Mutations in a nanobody modelled against a DUF721 domain

The target was a DUF721 domain-containing protein from Spirochaetales.

Target sequence: MVLRRLKIDPHDPKNSLGFAWQEIVTERLYPHVKIVDIKMHTLVLRADHPSWAQITMMQQKRIIGELQRRYPSLEITTIQVIT

Starting nanobody, numbered sequentially along the chain: QVQLVESGGGSAQPGGSLRLSCAVSGSGFWPLVMGWFRQAPGKQRELVARIDLIDGKTNYADSVKGRFTISRDNGWNTVYLQSNSLKPEDSAVYYCNVETINLDYGNDEDYWGQGTQVTVSS

Folding the sequences together gives this model.
Amino acid sequence: MVLRRLKIDPHDPKNSLGFAWQEIVTERLYPHVKIVDIKMHTLVLRADHPSWAQITMMQQKRIIGELQRRYPSLEITTIQVIT
Amino acid sequence: QVQLVESGGGSAQPGGSLRLSCAVSGSGFWPLVMGWFRQAPGKQRELVARIDLIDGKTNYADSVKGRFTISRDNGWNTVYLQSNSLKPEDSAVYYCNVETINLDYGNDEDYWGQGTQVTVSS
């Protein structure tokens, strides 16, 4: 039987972003907005209520700025929020 | 910047009613929770009623349950406090409070109105 290893690569920016997410969105948004995926320079988020999605989108300039400052190698330029 | 405008205070007889209003205006923020606090001379400011603007949940101080009702205007950042069966012990300065998210910085911010006097005759 081949055992699968859980690989946690500390140099993978996606892992580091997951740990820093609360700092980036701040404490008020953190319980309501989760990272789903990063694809084609887009950070895909899920919000648990349409209002939280809208609040997140209205903060997108700040959030993208923080992402580009902390994780330039991810080259995130866009946020998409699904509910 | 955030501005709060309170109105509806004044004098009432015991058993009477008053309707307080608080309108939030300005830009760069998203209001999350609004409420009313009151402070009588020599006492600490205390919560009267609050409403979560996202889920609509309300909380009341025990001293006002069944007599006061907090409500909001849909789509307009205004809350109301319908204050019925007023008692002399309801006399206080009533302050509107709003908890917000700053849309530029993402931090929580609290704002307070200037206060409106409610006086219930003994």
């Amino acid at each position: 039987m081949v055992l699968r290893r859980l690989k946690i690569d500390p140099h993978d920016p996606k892992n580091s972003l997951g740990f820093a997410w609360q700092e980036i969105v701040t404490e008020r948004l953190y319980p309501h907005v989760k990272i789903v995926d990063i694809k084609m320079h887009t950070l895909v988020l899920r919000a648990d209520h349409p209002s939280w999605a809208q609040i997140t989108m209205m903060q997108q300039k700040r959030i993208i700025g923080e992402l580009q400052r902390r994780y330039p190698s991810l080259e995130i330029t866009t946020i998409q929020v699904i509910t | 910047q955030v501005q709060l405008v309170e109105s509806g205070g004044g004098s009432a007889q015991p058993g009477g009613s008053l309707r307080l209003s608080c309108a939030v205006s300005g830009s760069g923020f998203w209001p999350l929770v609004m409420g009313w606090f009151r402070q009588a001379p020599g006492k600490q400011r205390e919560l009267v009623a609050r409403i979560d603007l996202i889920d609509g949940k309300t909380n009341y101080a025990d001293s006002v349950k069944g007599r006061f009702t907090i409500s909001r205007d849909n789509g307009w950042n205004t809350v109301y406090l319908q204050s019925n069966s007023l008692k002399p012990e309801d006399s206080a300065v009533y302050y509107c409070n709003v908890e917000t998210i700053n849309l530029d910085y993402g931090n929580d911010e609290d704002y307070w109105g200037q206060g409106t006097q409610v006086t219930v005759s003994s």

All structures and changes in binding were predicted computationally, and none was confirmed by measurement.

The first trial changed I to L at position 54, L to Y at 103 and G to S at 106, and was predicted to be a large regression from the baseline, the best design so far. Binder I54, in CDR2, had rested against target H49, S51 and W52. In CDR3, L103 had contacted target M58, and the backbone of G106 had hydrogen-bonded to target T26. The variant had no reliable pose, so the loss could not be traced to any one site.

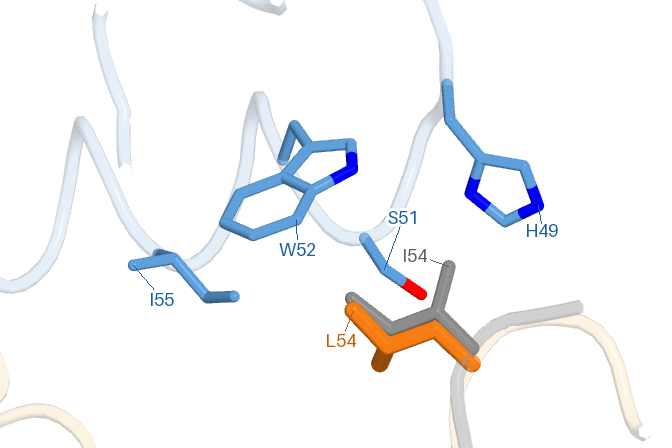
I to L at position 54, overlaid on the earlier pose near target H49, S51 and W52, with the old side chain gray, the new one orange and the target blue. The close-ups each come from a single predicted structure, whose polar contacts are dashed; the description keeps to bonds found in a majority of the models.

Carrying D to E at position 52 and D to S at 108, the nanobody was predicted to bind more strongly and became the baseline. Position 52, in CDR2, made no persistent contact in either form. In CDR3, S108 gave up the aspartate's salt bridge to target R28 but still packed against it, while binder E99 added packing to its own salt bridge with R28. One well-placed carboxylate may have been enough for this arginine.

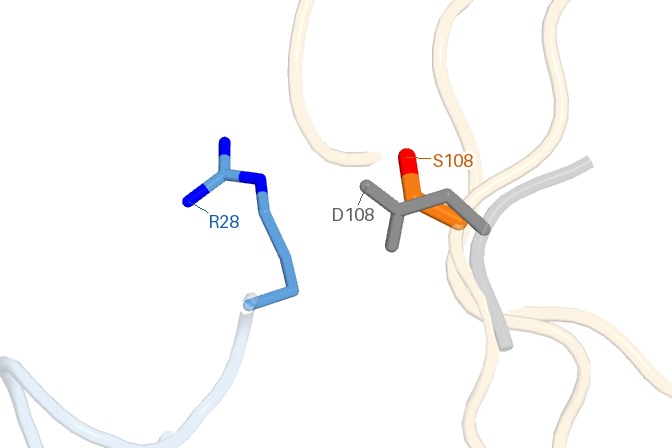
D to S at position 108, beside target R28.

With L to Y at position 32, D to S at 104 and G to R at 106, the predicted hold on the target was much weaker, and no dependable pose emerged. Binder L32, in CDR1, had lain against target R28 and W52, whereas D104 had only grazed target R62. Losing an acid and adding an arginine may have been unfavorable near the target's arginines.

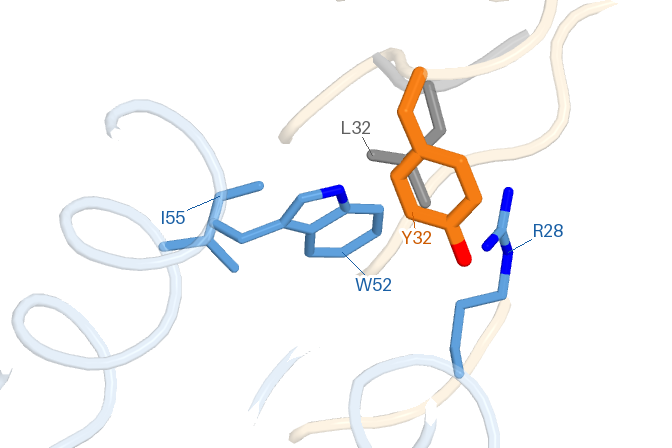
L to Y at position 32, overlaid on the earlier pose near target R28, W52 and I55.

The fourth trial, L to F at position 32 with I to K at 54, was a severe predicted regression. Both original side chains had packed against target W52, and the variant could not be placed with confidence. A charged lysine was plausibly a poor substitute for isoleucine against that aromatic surface.

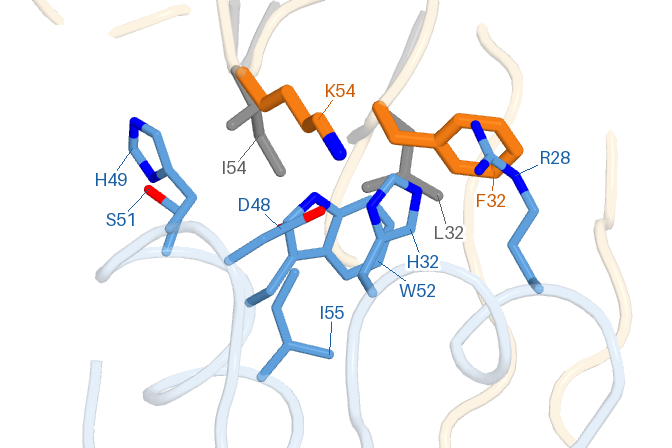
L to F at position 32 and I to K at 54, overlaid on the earlier pose near target R28, H49 and W52.

Carrying I to V at position 54, L to K at 103 and S to K at 108, the nanobody was probably a far weaker binder, and its pose was unresolved. Valine offered less surface to target H49, S51 and W52. The lysines introduced positive charge at positions that had faced nonpolar target M58 and positive R28, which could also explain the loss.

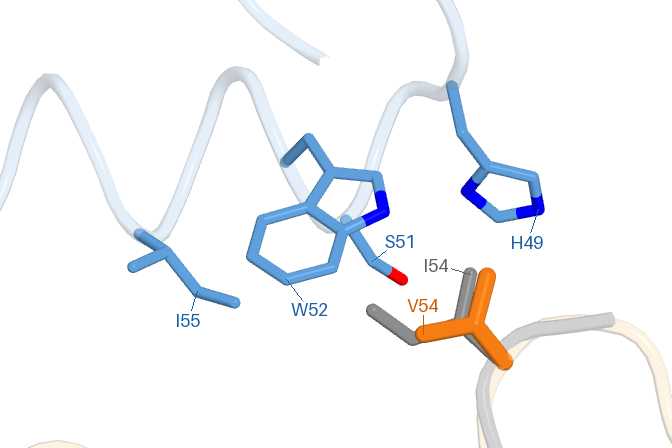
I to V at position 54, overlaid on the earlier pose near target H49, S51 and W52.

In the variant with W to N at position 30, N to T at 102 and G to N at 106, the modelled hold was much weaker, with no credible pose. Binder W30, in CDR1, had covered Q54, I55 and M58 on a target helix, a patch that a small, polar asparagine would be unlikely to fill. Binder N102 had only brushed target Q59, but the loss of G106 offered another explanation.

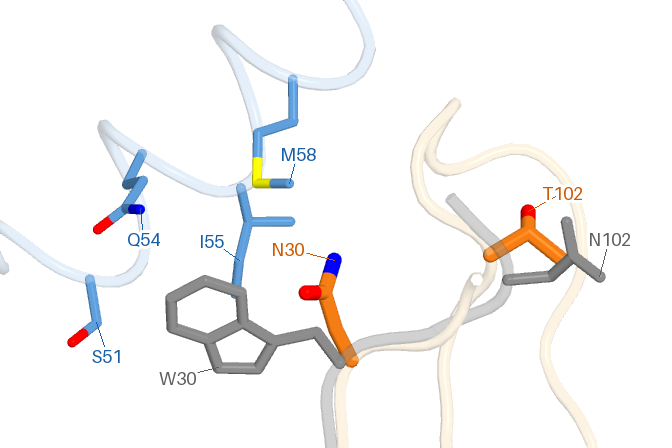
W to N at position 30 and N to T at 102, overlaid on the earlier pose near target Q54, I55 and M58.

The seventh trial changed V to D at position 33 and N to H at 102, and was a predicted regression. Both sites had been marginal contacts. Binder D33, in CDR1, now formed a salt bridge with target R28, and H102 made a backbone hydrogen bond to target Q59. These gains did not explain the outcome, although the cost of stripping water from the new carboxylate may have offset them.

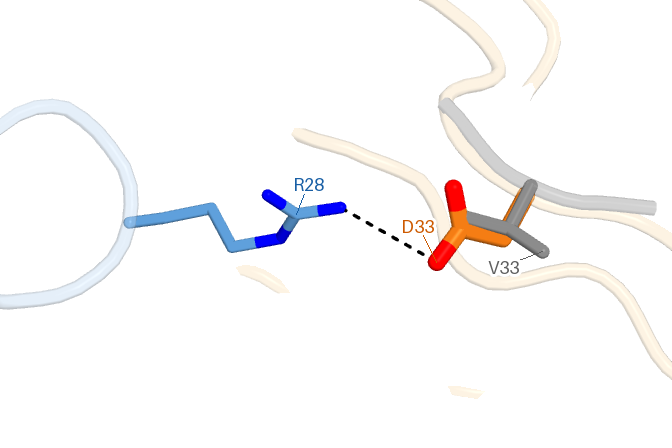
V to D at position 33, beside target R28.

With L to F at position 32 and S to D at 108, the nanobody was expected to bind more weakly. Binder F32 kept the contact with target R28 but lost W52, suggesting that the rigid ring fitted less well than leucine. D108 recovered its salt bridge to R28, while binder E99 ceased to pack on that arginine and binder I101 shifted from target L29 to I55. As in the second trial, the extra salt bridge accompanied the poorer prediction.

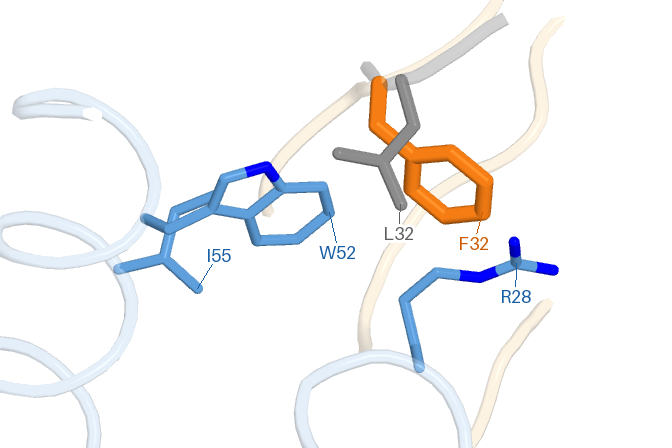
L to F at position 32, near target R28, W52 and I55.

After L to M at position 32, Y to R at 105 and S to G at 108, the computed hold was far weaker and no trustworthy pose remained. Binder L32 and S108 had both packed on target R28, and Y105 had lightly touched target T26 and R62. More flexible residues around R28, or a positive charge near R62, could have been responsible.

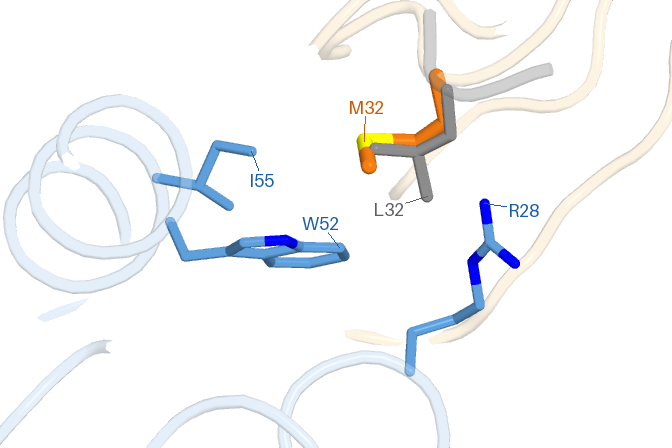
L to M at position 32, near target R28, W52 and I55.

The tenth trial combined L to Y at position 32, I to L at 54 and G to Y at 106, and was a large predicted regression without a settled pose. It altered both aliphatic contacts with target W52 as well as the glycine bonded to target T26. Even the conservative leucine branches differently from isoleucine and might not have filled the same space.

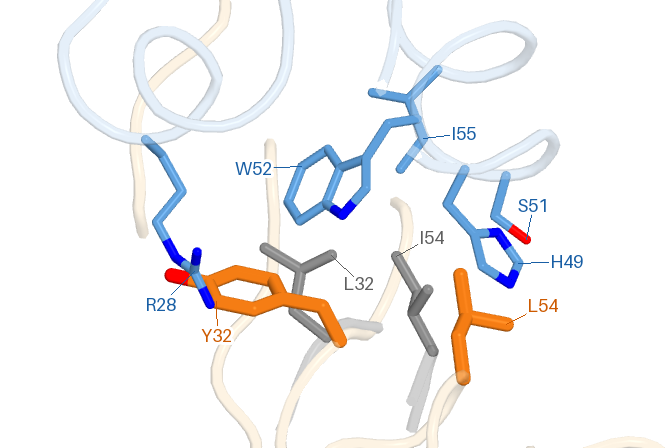
L to Y at position 32 and I to L at 54, overlaid on the earlier pose near target R28, H49 and W52.

Carrying I to Y at position 101 and Y to Q at 105, both in CDR3, the nanobody was probably a weaker binder. Binder Y101 retained the isoleucine's packing on target R28 and L29, reached I55 and Q59, and hydrogen-bonded to Q59. Binder Q105 remained at the fringe of target T26 and R62. The broader contacts left the decline unexplained.

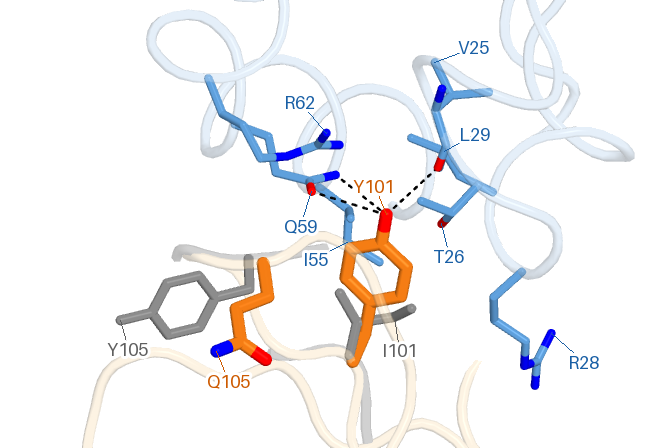
I to Y at position 101 and Y to Q at 105, near target R28, L29, I55, Q59 and R62.

With T to V at position 100, I to F at 101 and N to D at 107, the predicted hold was stronger, and this variant became the baseline. Position 100 stayed clear of the target. Binder F101 spanned target R28, L29, I55 and Q59, as tyrosine had, but without a hydroxyl to accommodate. Position 107, previously without a steady contact, now packed on target T26 and hydrogen-bonded to the backbone of R28. Binder L103 also gained a backbone hydrogen bond to Q59. CDR3 seemed better seated, although the contributions could not be separated.

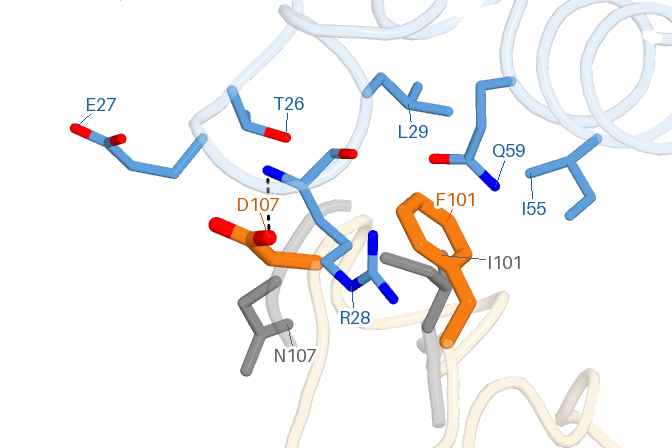
I to F at position 101 and N to D at 107, near target T26, R28, L29, I55 and Q59.

The thirteenth trial, L to E at position 103 with G to T at 106, was a steep predicted regression that yielded no reliable pose. Glutamate put a charge where leucine had met nonpolar target M58. Threonine, being branched, may have restricted the backbone shape that let binder G106 bond to target T26.

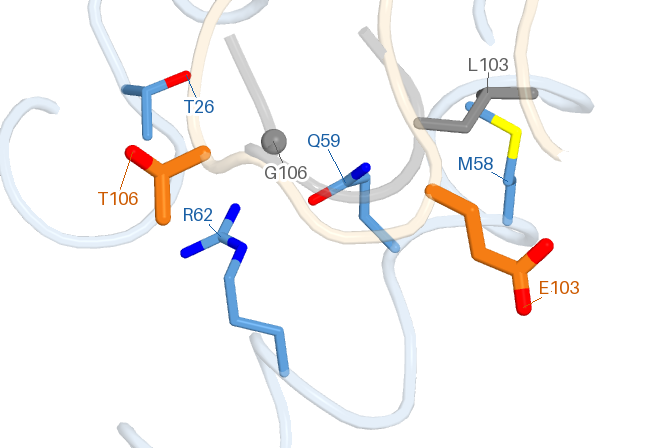
L to E at position 103 and G to T at 106, near target T26, M58 and Q59.

Carrying G to A at position 106 and D to Y at 107, the nanobody was expected to bind far more weakly and could not be confidently positioned. Both residues had engaged the target loop containing T26 and R28. Even a methyl group might have disturbed the CDR3 turn, while tyrosine removed the carboxylate that probably bonded to the R28 backbone.

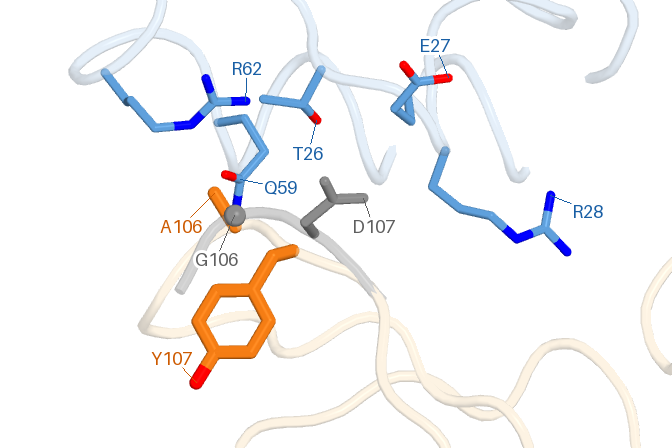
G to A at position 106 and D to Y at 107, overlaid on the earlier pose near target T26, E27 and R28.

In the variant with D to E at position 55 and K to R at 57, both in CDR2, the modelled hold was stronger, making it the new baseline. Neither original residue had made a lasting contact, and binder R57 still made none. The longer E55 reached target W52 and formed a hydrogen bond, which may have outweighed repulsion from nearby target D48.

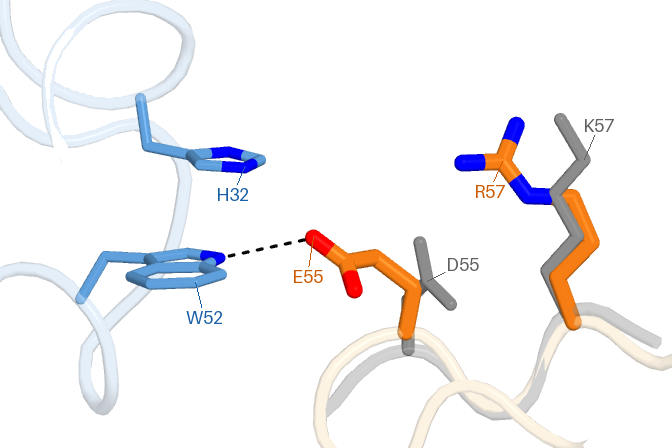
D to E at position 55 and K to R at 57, near target H32 and W52.

The sixteenth trial changed L to Y at position 32 and G to H at 106, and was a large predicted regression with an indeterminate pose. Rings replaced both the leucine against target R28 and W52 and the glycine at target T26, so crowding at either site was plausible.

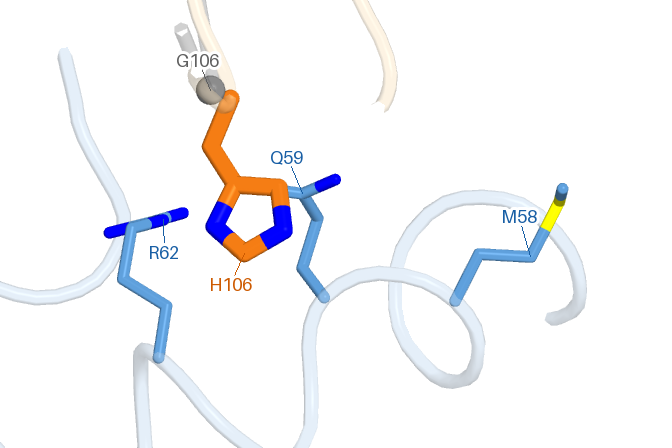
G to H at position 106, overlaid on the earlier pose near target M58, Q59 and R62.

With E to Q at position 55 and F to Y at 101, the nanobody was probably a much weaker binder, and its pose became uncertain. Glutamine removed the like charge near target D48 but may have been a poorer hydrogen-bond acceptor for W52. Tyrosine added a hydroxyl to the ring lying against target R28, L29, I55 and Q59. It had been compatible with a pose in the eleventh trial, so the hydroxyl alone was not a clear explanation.

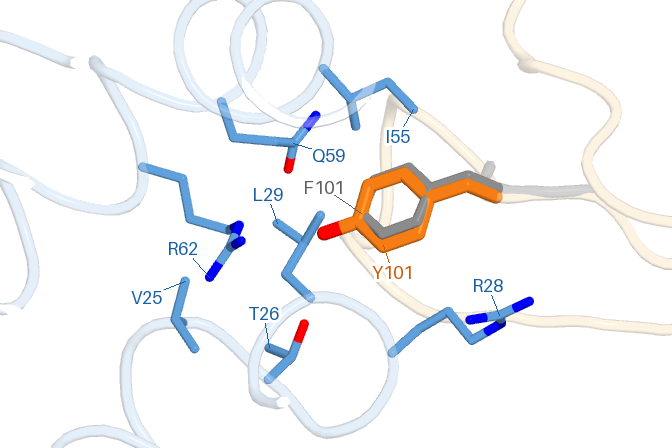
F to Y at position 101, overlaid on the earlier pose near target R28, L29, I55 and Q59.

The best design came from the fifteenth trial and carried E52, E55, R57, V100, F101, D107 and S108. It was predicted to bind far better than the starting nanobody, although its interface was modelled with only moderate confidence.

Final sequence: QVQLVESGGGSAQPGGSLRLSCAVSGSGFWPLVMGWFRQAPGKQRELVARIELIEGRTNYADSVKGRFTISRDNGWNTVYLQSNSLKPEDSAVYYCNVEVFNLDYGDSEDYWGQGTQVTVSS

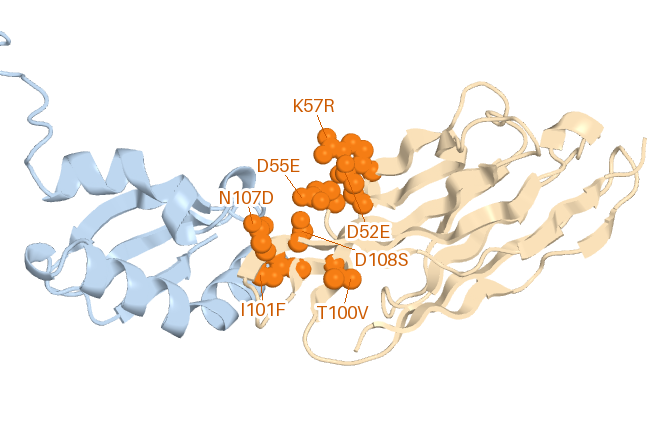
The final complex, with the target pale blue, the binder pale orange and side chains that differ from the start as orange spheres.

Taken together, the predictions favored nonpolar packing on the target helix running from S51 to Q59. This came from a large aromatic at binder position 30, leucines at 32 and 103, isoleucine at 54 and phenylalanine at 101, with glutamate at 55 adding a hydrogen bond to target W52. At the target loop containing T26 and R28, they favored glutamate at binder position 99 for the salt bridge, glycine at 106 and aspartate at 107 for hydrogen bonds involving the backbone, and a small, neutral serine at 108.

The predictions disfavored further acids at binder positions 33 and 108, tyrosine at 101, and charged or polar replacements for the nonpolar contacts. Every variant altered at 32 fared worse, and every one altered at 30, 54, 103 or 106 lacked a reliable pose. Because mutations were always tested in combination, these preferences remained inferences, with the most repeated support for keeping L32, I54 and G106.